# Designing a minibinder for a basic, partly aromatic site

A surface rich in lysine and arginine invites acidic partners, but charged groups pay heavily to leave water, and any acids scattered among the bases can repel an incoming carboxylate. Such a site, which also exposed several tyrosines, was presented by the TNase-like domain-containing protein of Organic Lake phycodnavirus 1.

Target sequence: MMSRINLFFKCFSVHNIPLERVSYSDTIPYIPPVSNGKVVKVYDGDTFTIATKLPHNKTQYYRFPVRIKGIDTPELRTKNQDEKKYAIIARDYLVGMINDKVVRLENVEFEKYGRLLADVYVGDVNVSKEMLAKRYAVEYDGKKKPVISWDEYVIPM

The starting binder had 87 residues: DEDEEEEEEADAFFAEVKKNLGGDDVDYDDFIFYAEQHAEQQGVNTEDMKVFAKWIKDNFVFVPDEGLYYPKEEAAALAKAKKKAAQ

The two are predicted to dock like this:
């Protein structure tokens, strides 16, 4: 498995190398230890930002953008007005489900530009499964986005 | 129609961005979201694709050796560091 996000954080790594002598091969990737947070902004049907603290600073809230793993939703930035209409519906449904609530993240991965990719829960509810059940999202394995005609894909109005 | 030509130019630019990122939908989506967040913090209307495309062109450059888009100031610093290392 080649995912950088799946690397475990090692609490007991000890280095005798002076800072000025450390090289790339002496390091491991840092994966932020984020497992939950309060949703403070929802951008679209599959992306939002949480606020949470990190162990090194118990007085500072940090924000982390999160992408919901396993789904794709209609694009807000599109020339296709039907897709845009459904993107707003999907976003508003996600807002009603998670905004201002504390969510739990599982199986967290870290993307190249800093977005967390995770399974997302509110209580016992798996958010991706809810979005799929409403047909506000399609399954997406992270390789190539499905080409979807959203006006033909059954999205309840 | 000039508006249609500008929209076609913006579409072509975003297609170029995706091609530069290896045609990878994951990497493209990640970069576009990153760019949107920074543009919106500066008051840029990212829903206007012509405005957003221009903002990206003004603020980012593709670095072929890295296969990524970098803010222009970071790309310039990287290029200077590479020249010093080669001396």
């Amino acid at each position: 498995m080649m995912s950088r996000i799946n690397l475990f954080f090692k609490c007991f790594s000890v280095h005798n190398i002076p800072l000025e002598r450390v090289s790339y091969s002496d390091t491991i990737p840092y994966i932020p230890p984020v497992s939950n947070g309060k949703v403070v902004k929802v951008y679209d049907g599959d992306t939002f930002t949480i606020a949470t603290k990190l162990p090194h600073n118990k007085t500072q809230y940090y924000r982390f953008p999160v992408r919901i793993k396993g789904i794709d939703t209609p694009e807000l930035r599109t020339k296709n007005q039907d897709e845009k209409k459904y993107a707003i519906i999907a976003r508003d449904y996600l807002v009603g489900m998670i905004n201002d609530k504390v969510v739990r993240l599982e199986n967290v991965e870290f993307e190249k530009y800093g977005r967390l990719l995770a399974d997302v829960y509110v209580g016992d509810v798996n958010v991706s499964k809810e979005m799929l059940a409403k047909r506000y999202a399609v399954e997406y394995d992270g390789k190539k986005k499905p080409v979807i005609s959203w006006d033909e894909y059954v999205i309840p109005m | 129609d000039e508006d249609e030509e500008e929209e076609e130019e913006a579409d072509a630019f975003f297609a170029e961005v995706k091609k530069n990122l290896g045609g990878d939908d994951v990497d493209y989506d990640d970069f576009i979201f990153y760019a949107e967040q920074h543009a919106e913090q500066q008051g840029v209307n990212t829903e206007d694709m012509k405005v957003f495309a221009k903002w990206i062109k003004d603020n980012f450059v593709f670095v072929p050796d890295e296969g990524l888009y970098y803010p222009k100031e970071e790309a310039a610093a990287l290029a200077k560091a590479k020249k010093k290392a080669a001396q």

All structures and binding effects were predicted computationally, not measured. Each step was compared with the parent sequence, meaning the best design up to that point.

## 1. Y34->N/E40->Q

With Y34->N/E40->Q, binding dropped, per the model. Binder Y34 had rested against target Y113, whereas E40 had no lasting contact. The variant could not be placed reliably, perhaps because asparagine lacks tyrosine's broad ring.

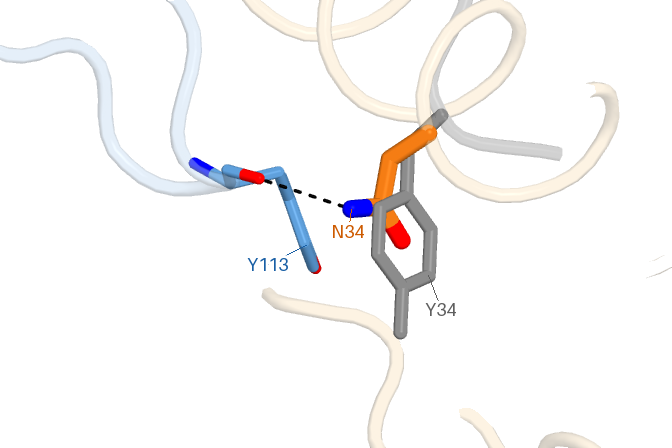
Y34->N beside target Y113, with the old side chain gray, the new one orange and target residues blue. Here and below, any dashes link polar atoms that lie close in one sampled model; the discussion ignores those that don't recur across predictions.

## 2. F14->M/F33->M/Y34->W/E36->R

The binder carrying F14->M/F33->M/Y34->W/E36->R was predicted to underperform the parent sequence badly. Binder F33 had covered target Y43, T47, P65 and R115, and binder E36 had formed a salt bridge with target R77. No dependable complex emerged. Removing a ring and setting arginine against arginine were both plausible causes.

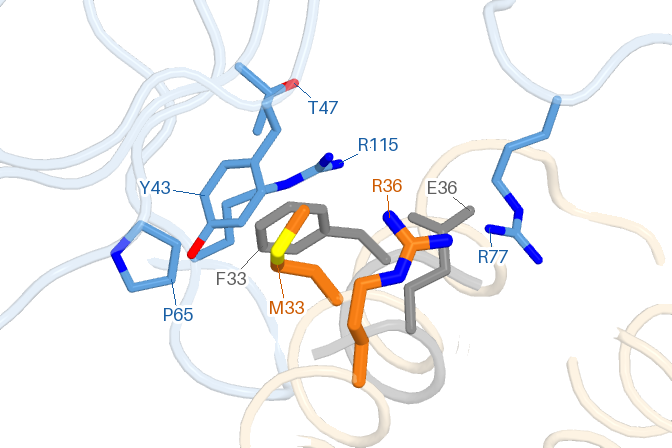
F33->M and E36->R with target Y43, T47, P65, R77 and R115.

## 3. D30->M/I32->F/Y34->W

D30->M/I32->F/Y34->W was computed to be strongly affinity-reducing. Binder D30 had hydrogen-bonded to the backbone of target K112 and Y113, a role methionine's side chain cannot fill. Two neighbors also grew bulkier, however, and the binding geometry became too uncertain to assign blame.

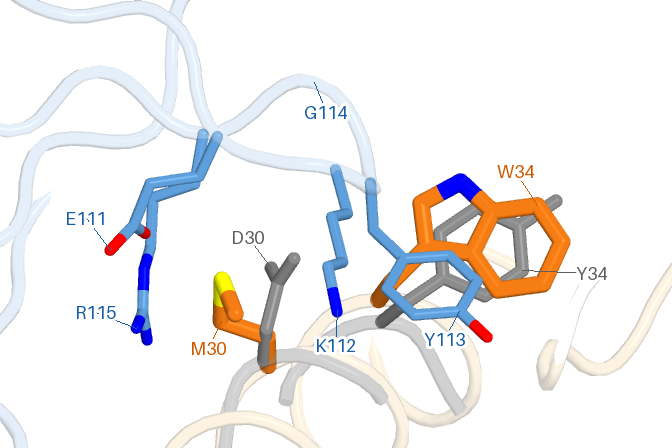
D30->M and Y34->W beside target residues E111 through R115.

## 4. M49->A/Y69->A

With M49->A/Y69->A, binding would probably have been severely compromised. Binder M49 had only grazed target R77, and binder Y69 reached target Y113 through a backbone hydrogen bond, which alanine could also make. These contacts hardly explained the loss of a credible complex; the large side chains may have supported the binder's fold.

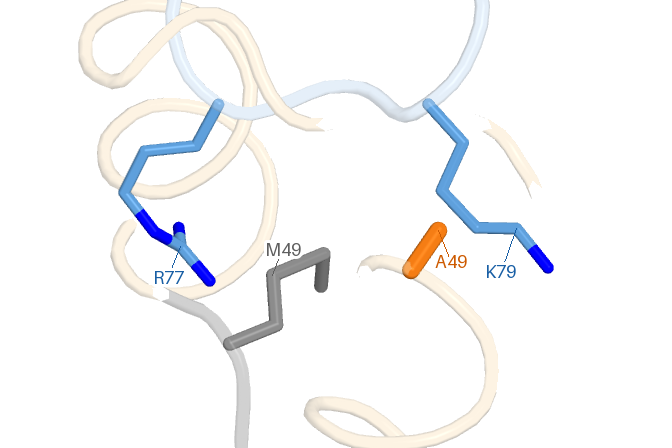
M49->A near target R77 and K79, overlaid on the earlier design's pose.

## 5. V26->R/D30->E

In the V26->R/D30->E variant, modelled binding was stronger than in the parent sequence. Both positions lay in the binder's second helix. V26 had touched target Y140 and G142; R26 formed a salt bridge with target E111, contacted L117 and G142, and made a backbone hydrogen bond to Y140.

Binder E30, one methylene longer than aspartate, extended its hydrogen bonding to the target backbone from K112 through R115. Backbone NH groups suit a carboxylate, and the new arginine may have offset repulsion from target E111. Binder M49 also settled against target R77. Neither substitution was tested alone, and both were carried forward.

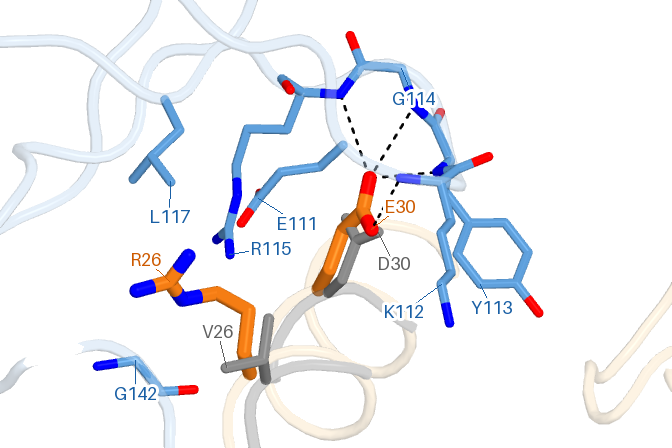
V26->R and D30->E with target E111 through R115, L117 and G142.

## 6. F14->L/K19->A/V51->A/K84->R

For predicted binding, F14->L/K19->A/V51->A/K84->R was beneficial. None of these helical binder positions touched the target consistently, before or after. Elsewhere, binder E40 gained a salt bridge to target K41, while binder D11 and R26 lost theirs to target K79 and E111. The contacts did not explain the gain, but all four substitutions were kept.

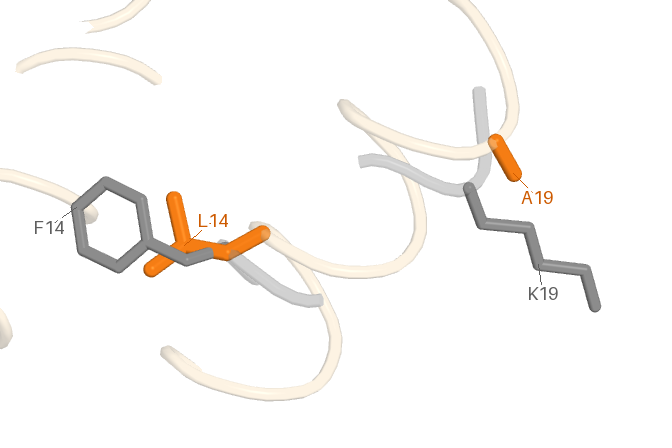
F14->L and K19->A, with no target residue near enough to draw.

## 7. D24->A/D25->K/E36->W/Y69->H

After D24->A/D25->K/E36->W/Y69->H, computed binding fell sharply. Binder D25 had hydrogen-bonded to the backbone of target K145, and binder E36 had paired with target R77. No clear docking arrangement remained. Removing three acids and adding a lysine probably suited this basic surface poorly.

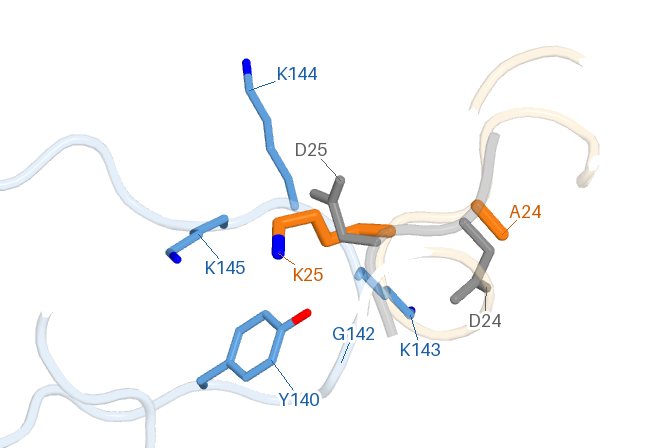
D24->A and D25->K beside target Y140 and G142 through K145.

## 8. D25->E/R26->V

The D25->E/R26->V binder underperformed the parent sequence in the prediction. Binder E25 lay along target K143, K144 and K145 but lacked aspartate's hydrogen bond. Binder V26 kept target G142 while losing L117 and the bond to Y140. Two hydrogen bonds had disappeared, which the wider lysine contact apparently did not repay.

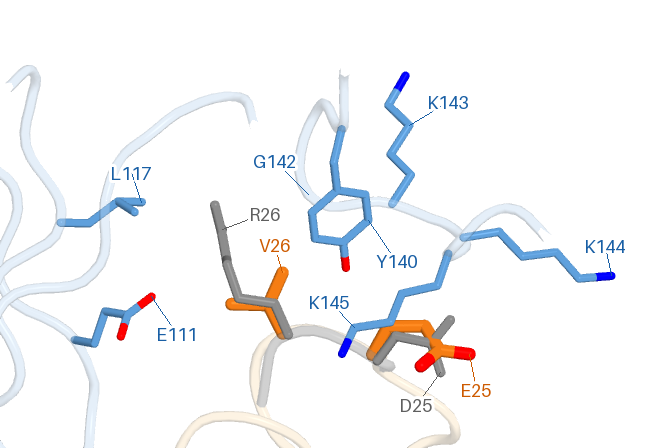
D25->E and R26->V with target E111, L117, Y140 and G142 through K145.

## 9. R26->W/F31->Y/Q37->I

The model marked R26->W/F31->Y/Q37->I as greatly affinity-reducing. A rigid indole replaced the flexible arginine beside target L117, a hydroxyl was added near target Y113, and binder Q37 gave up the amide that had hydrogen-bonded to target Y43. With no trustworthy placement, these effects could not be separated.

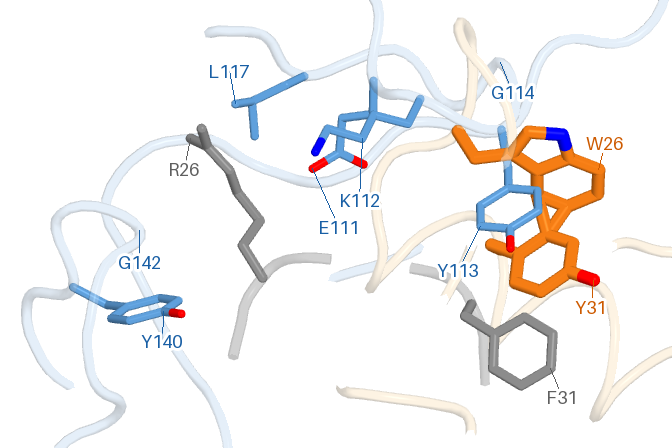
R26->W and F31->Y near target Y113, L117, Y140 and G142, overlaid on the earlier design's pose.

## 10. D27->L/E40->Q/P71->F

D27->L/E40->Q/P71->F was expected to improve binding. Binder D27 had formed a salt bridge with target K112; L27 instead lay against both K112 and Y113. Lysine's hydrocarbon stem and a tyrosine ring make reasonable partners for leucine, and burying them may have outweighed the ion pair.

Binder Q40 lost the bridge to target K41, F71 made no lasting target contact, and binder D11 regained target K79. All three substitutions entered the parent sequence, so leucine's own share remained unknown.

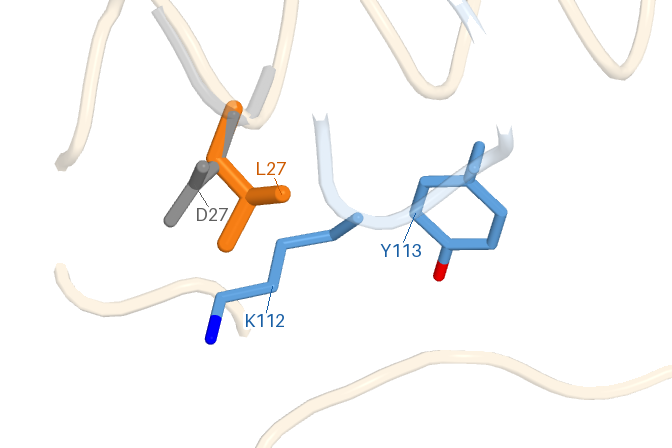
D27->L beside target K112 and Y113.

## 11. D24->E/F31->Y/E36->I/F52->Y

In the D24->E/F31->Y/E36->I/F52->Y variant, predicted binding was far weaker. Isoleucine could not replace binder E36's salt bridge to target R77. Binder F31 and F52, which had leaned on target Y113 and R77 respectively, each gained a hydroxyl that might have been costly to bury. The complex was left poorly defined.

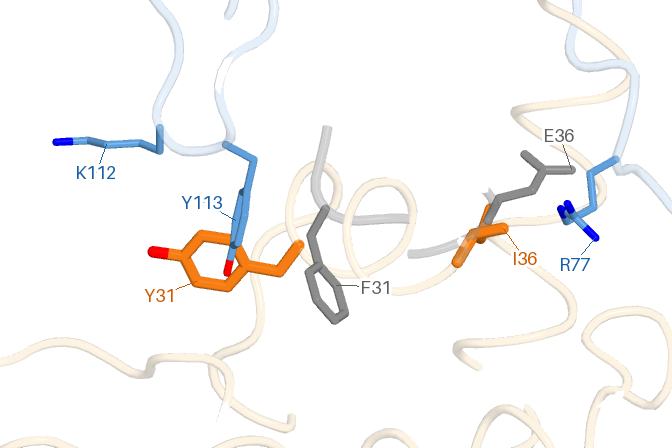
F31->Y and E36->I with target R77, K112 and Y113, overlaid on the earlier design's pose.

## 12. R26->N/L27->K

For modelled binding, R26->N/L27->K was highly detrimental. In the parent sequence, binder R26 once again bridged to target E111, something a short, neutral asparagine could not do. Binder K27 put a positive charge where leucine had met target K112. Either change might explain why no convincing complex formed.

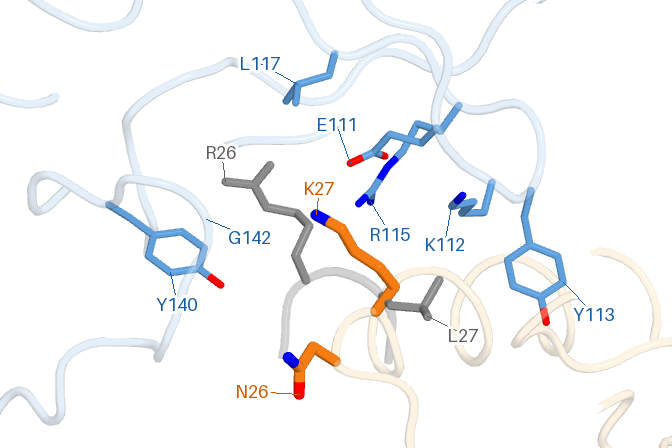
R26->N and L27->K near target E111, K112, Y113 and L117, overlaid on the earlier design's pose.

## 13. D11->S/L27->I/E36->D/Y69->F

With D11->S/L27->I/E36->D/Y69->F, binding declined in the model. Binder D36 retained the bridge to target R77, and F69 the backbone bond to target Y113. However, binder S11 lost the bridge to target K79, while I27 only brushed target K112 and left Y113. Binder E30 also lost its bond to target G114. Isoleucine branches closer to the backbone than leucine, so shape may have mattered as well as hydrophobicity.

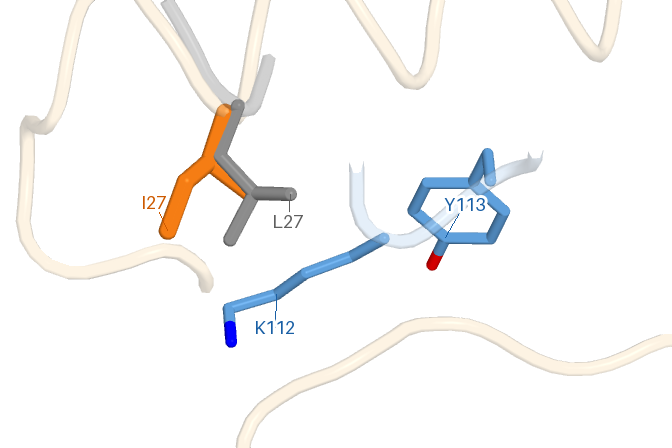
L27->I beside target K112 and Y113.

## 14. E30->S/F33->M/T46->I

The binder bearing E30->S/F33->M/T46->I was computed to fall far behind the parent sequence. It lacked the carboxylate that had gripped the target's K112 to R115 backbone and the ring that had covered target Y43, T47 and P65. Binder T46, in a loop, had made a backbone bond to target R77. The binding mode became uncertain, possibly because two anchors were altered together.

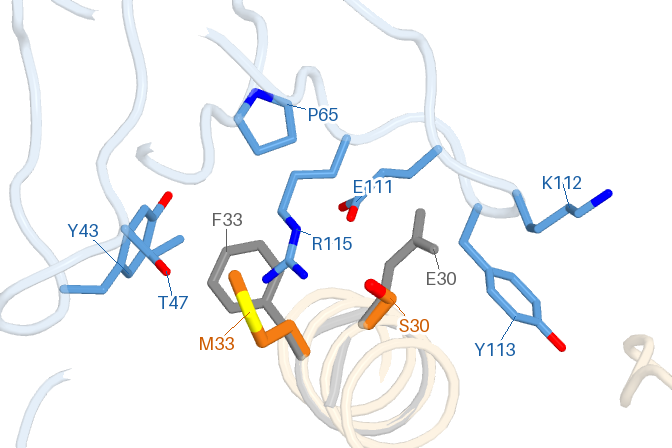
E30->S and F33->M with target Y43, T47, P65, K112, Y113 and R115, overlaid on the earlier design's pose.

## 15. R26->L/E30->S/T46->V/W55->Y

R26->L/E30->S/T46->V/W55->Y was predicted to be affinity-reducing. Binder L26 contacted target Y140 and G142 but lost E111 and L117. Binder S30 hydrogen-bonded to target E111, removing a close pairing of like charges but giving up the bonds to the target backbone. Binder V46 preserved its backbone bond, and position 55 stayed out of contact. Relieving repulsion seemingly did not compensate for the lost interactions.

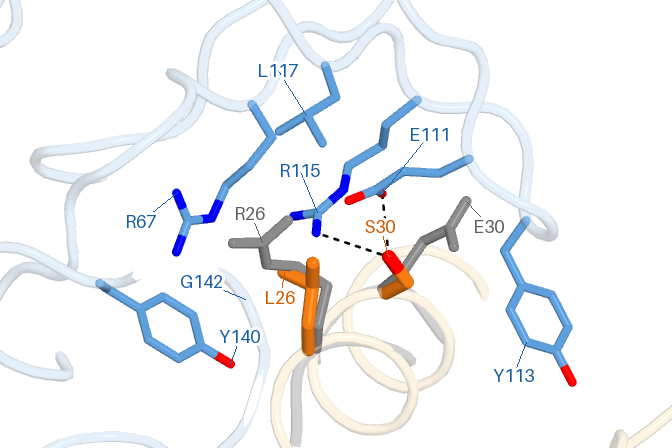
R26->L and E30->S with target E111, Y113, R115, L117, Y140 and G142.

## 16. R26->E/D29->E

With R26->E/D29->E, binding would probably have been compromised. Binder E26 gained salt bridges to target R67 and R115 but sat near target E111. Binder E29 kept target K145, lost aspartate's bridge to R115, and approached target D72 as well as E75. Crowding among acids may have outweighed the new ion pairs.

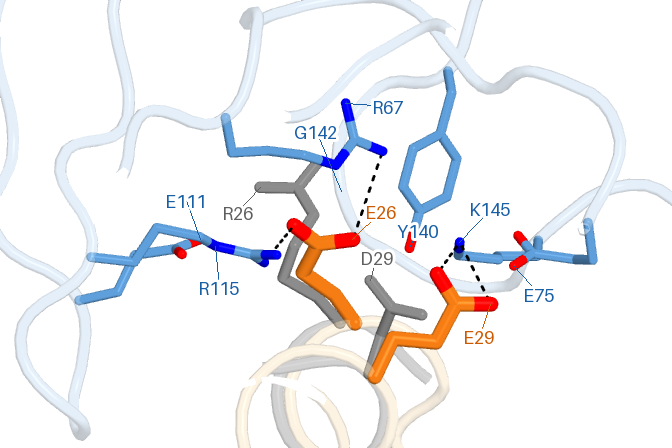
R26->E and D29->E with target R67, E75, E111, R115 and K145.

## What this target wants from a binder

The best design came from step 10 and combined the substitutions of steps 5, 6 and 10. It was predicted to bind far better than the start, with a confidently modelled interface.

Final sequence: DEDEEEEEEADAFLAEVKANLGGDDRLYDEFIFYAEQHAQQQGVNTEDMKAFAKWIKDNFVFVPDEGLYYFKEEAAALAKAKKRAAQ

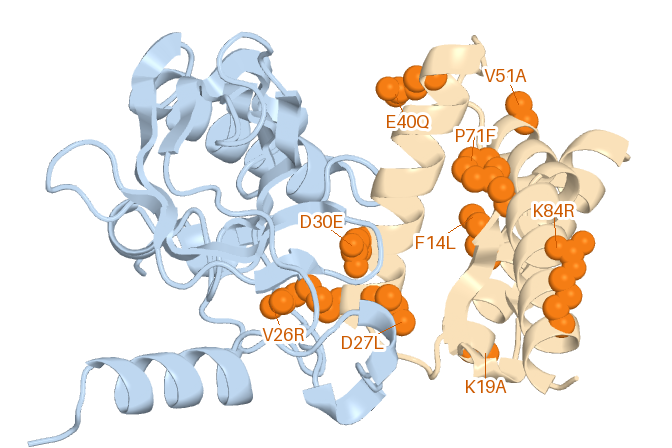
The final complex, with the target pale blue, the binder pale orange and side chains that differ from the start as orange spheres.

The binder's second helix carried most of the interface. Although substitutions were always tested in groups, the predictions favored a long, basic residue at binder position 26, reaching target E111 and L117, together with glutamate at 30 to engage the target's K112 to R115 backbone. Leucine at 27 and the rings of binder F31 and Y34 surrounded target Y113, while binder F33 covered target Y43, T47 and P65.

The favored designs also kept binder D25 and D29 by target K145, D11 by target K79, and an acid at 36 against target R77, which binder M49 and F52 flanked. Binder T46 and Y69 supplied backbone hydrogen bonds.

The predictions argued against removing the interface rings, shortening position 30, placing positive charges at 25, 27 or 36, or crowding more acid near target E111. Even on this basic surface, they favored matching each side chain to its immediate neighbors over simply adding negative charge.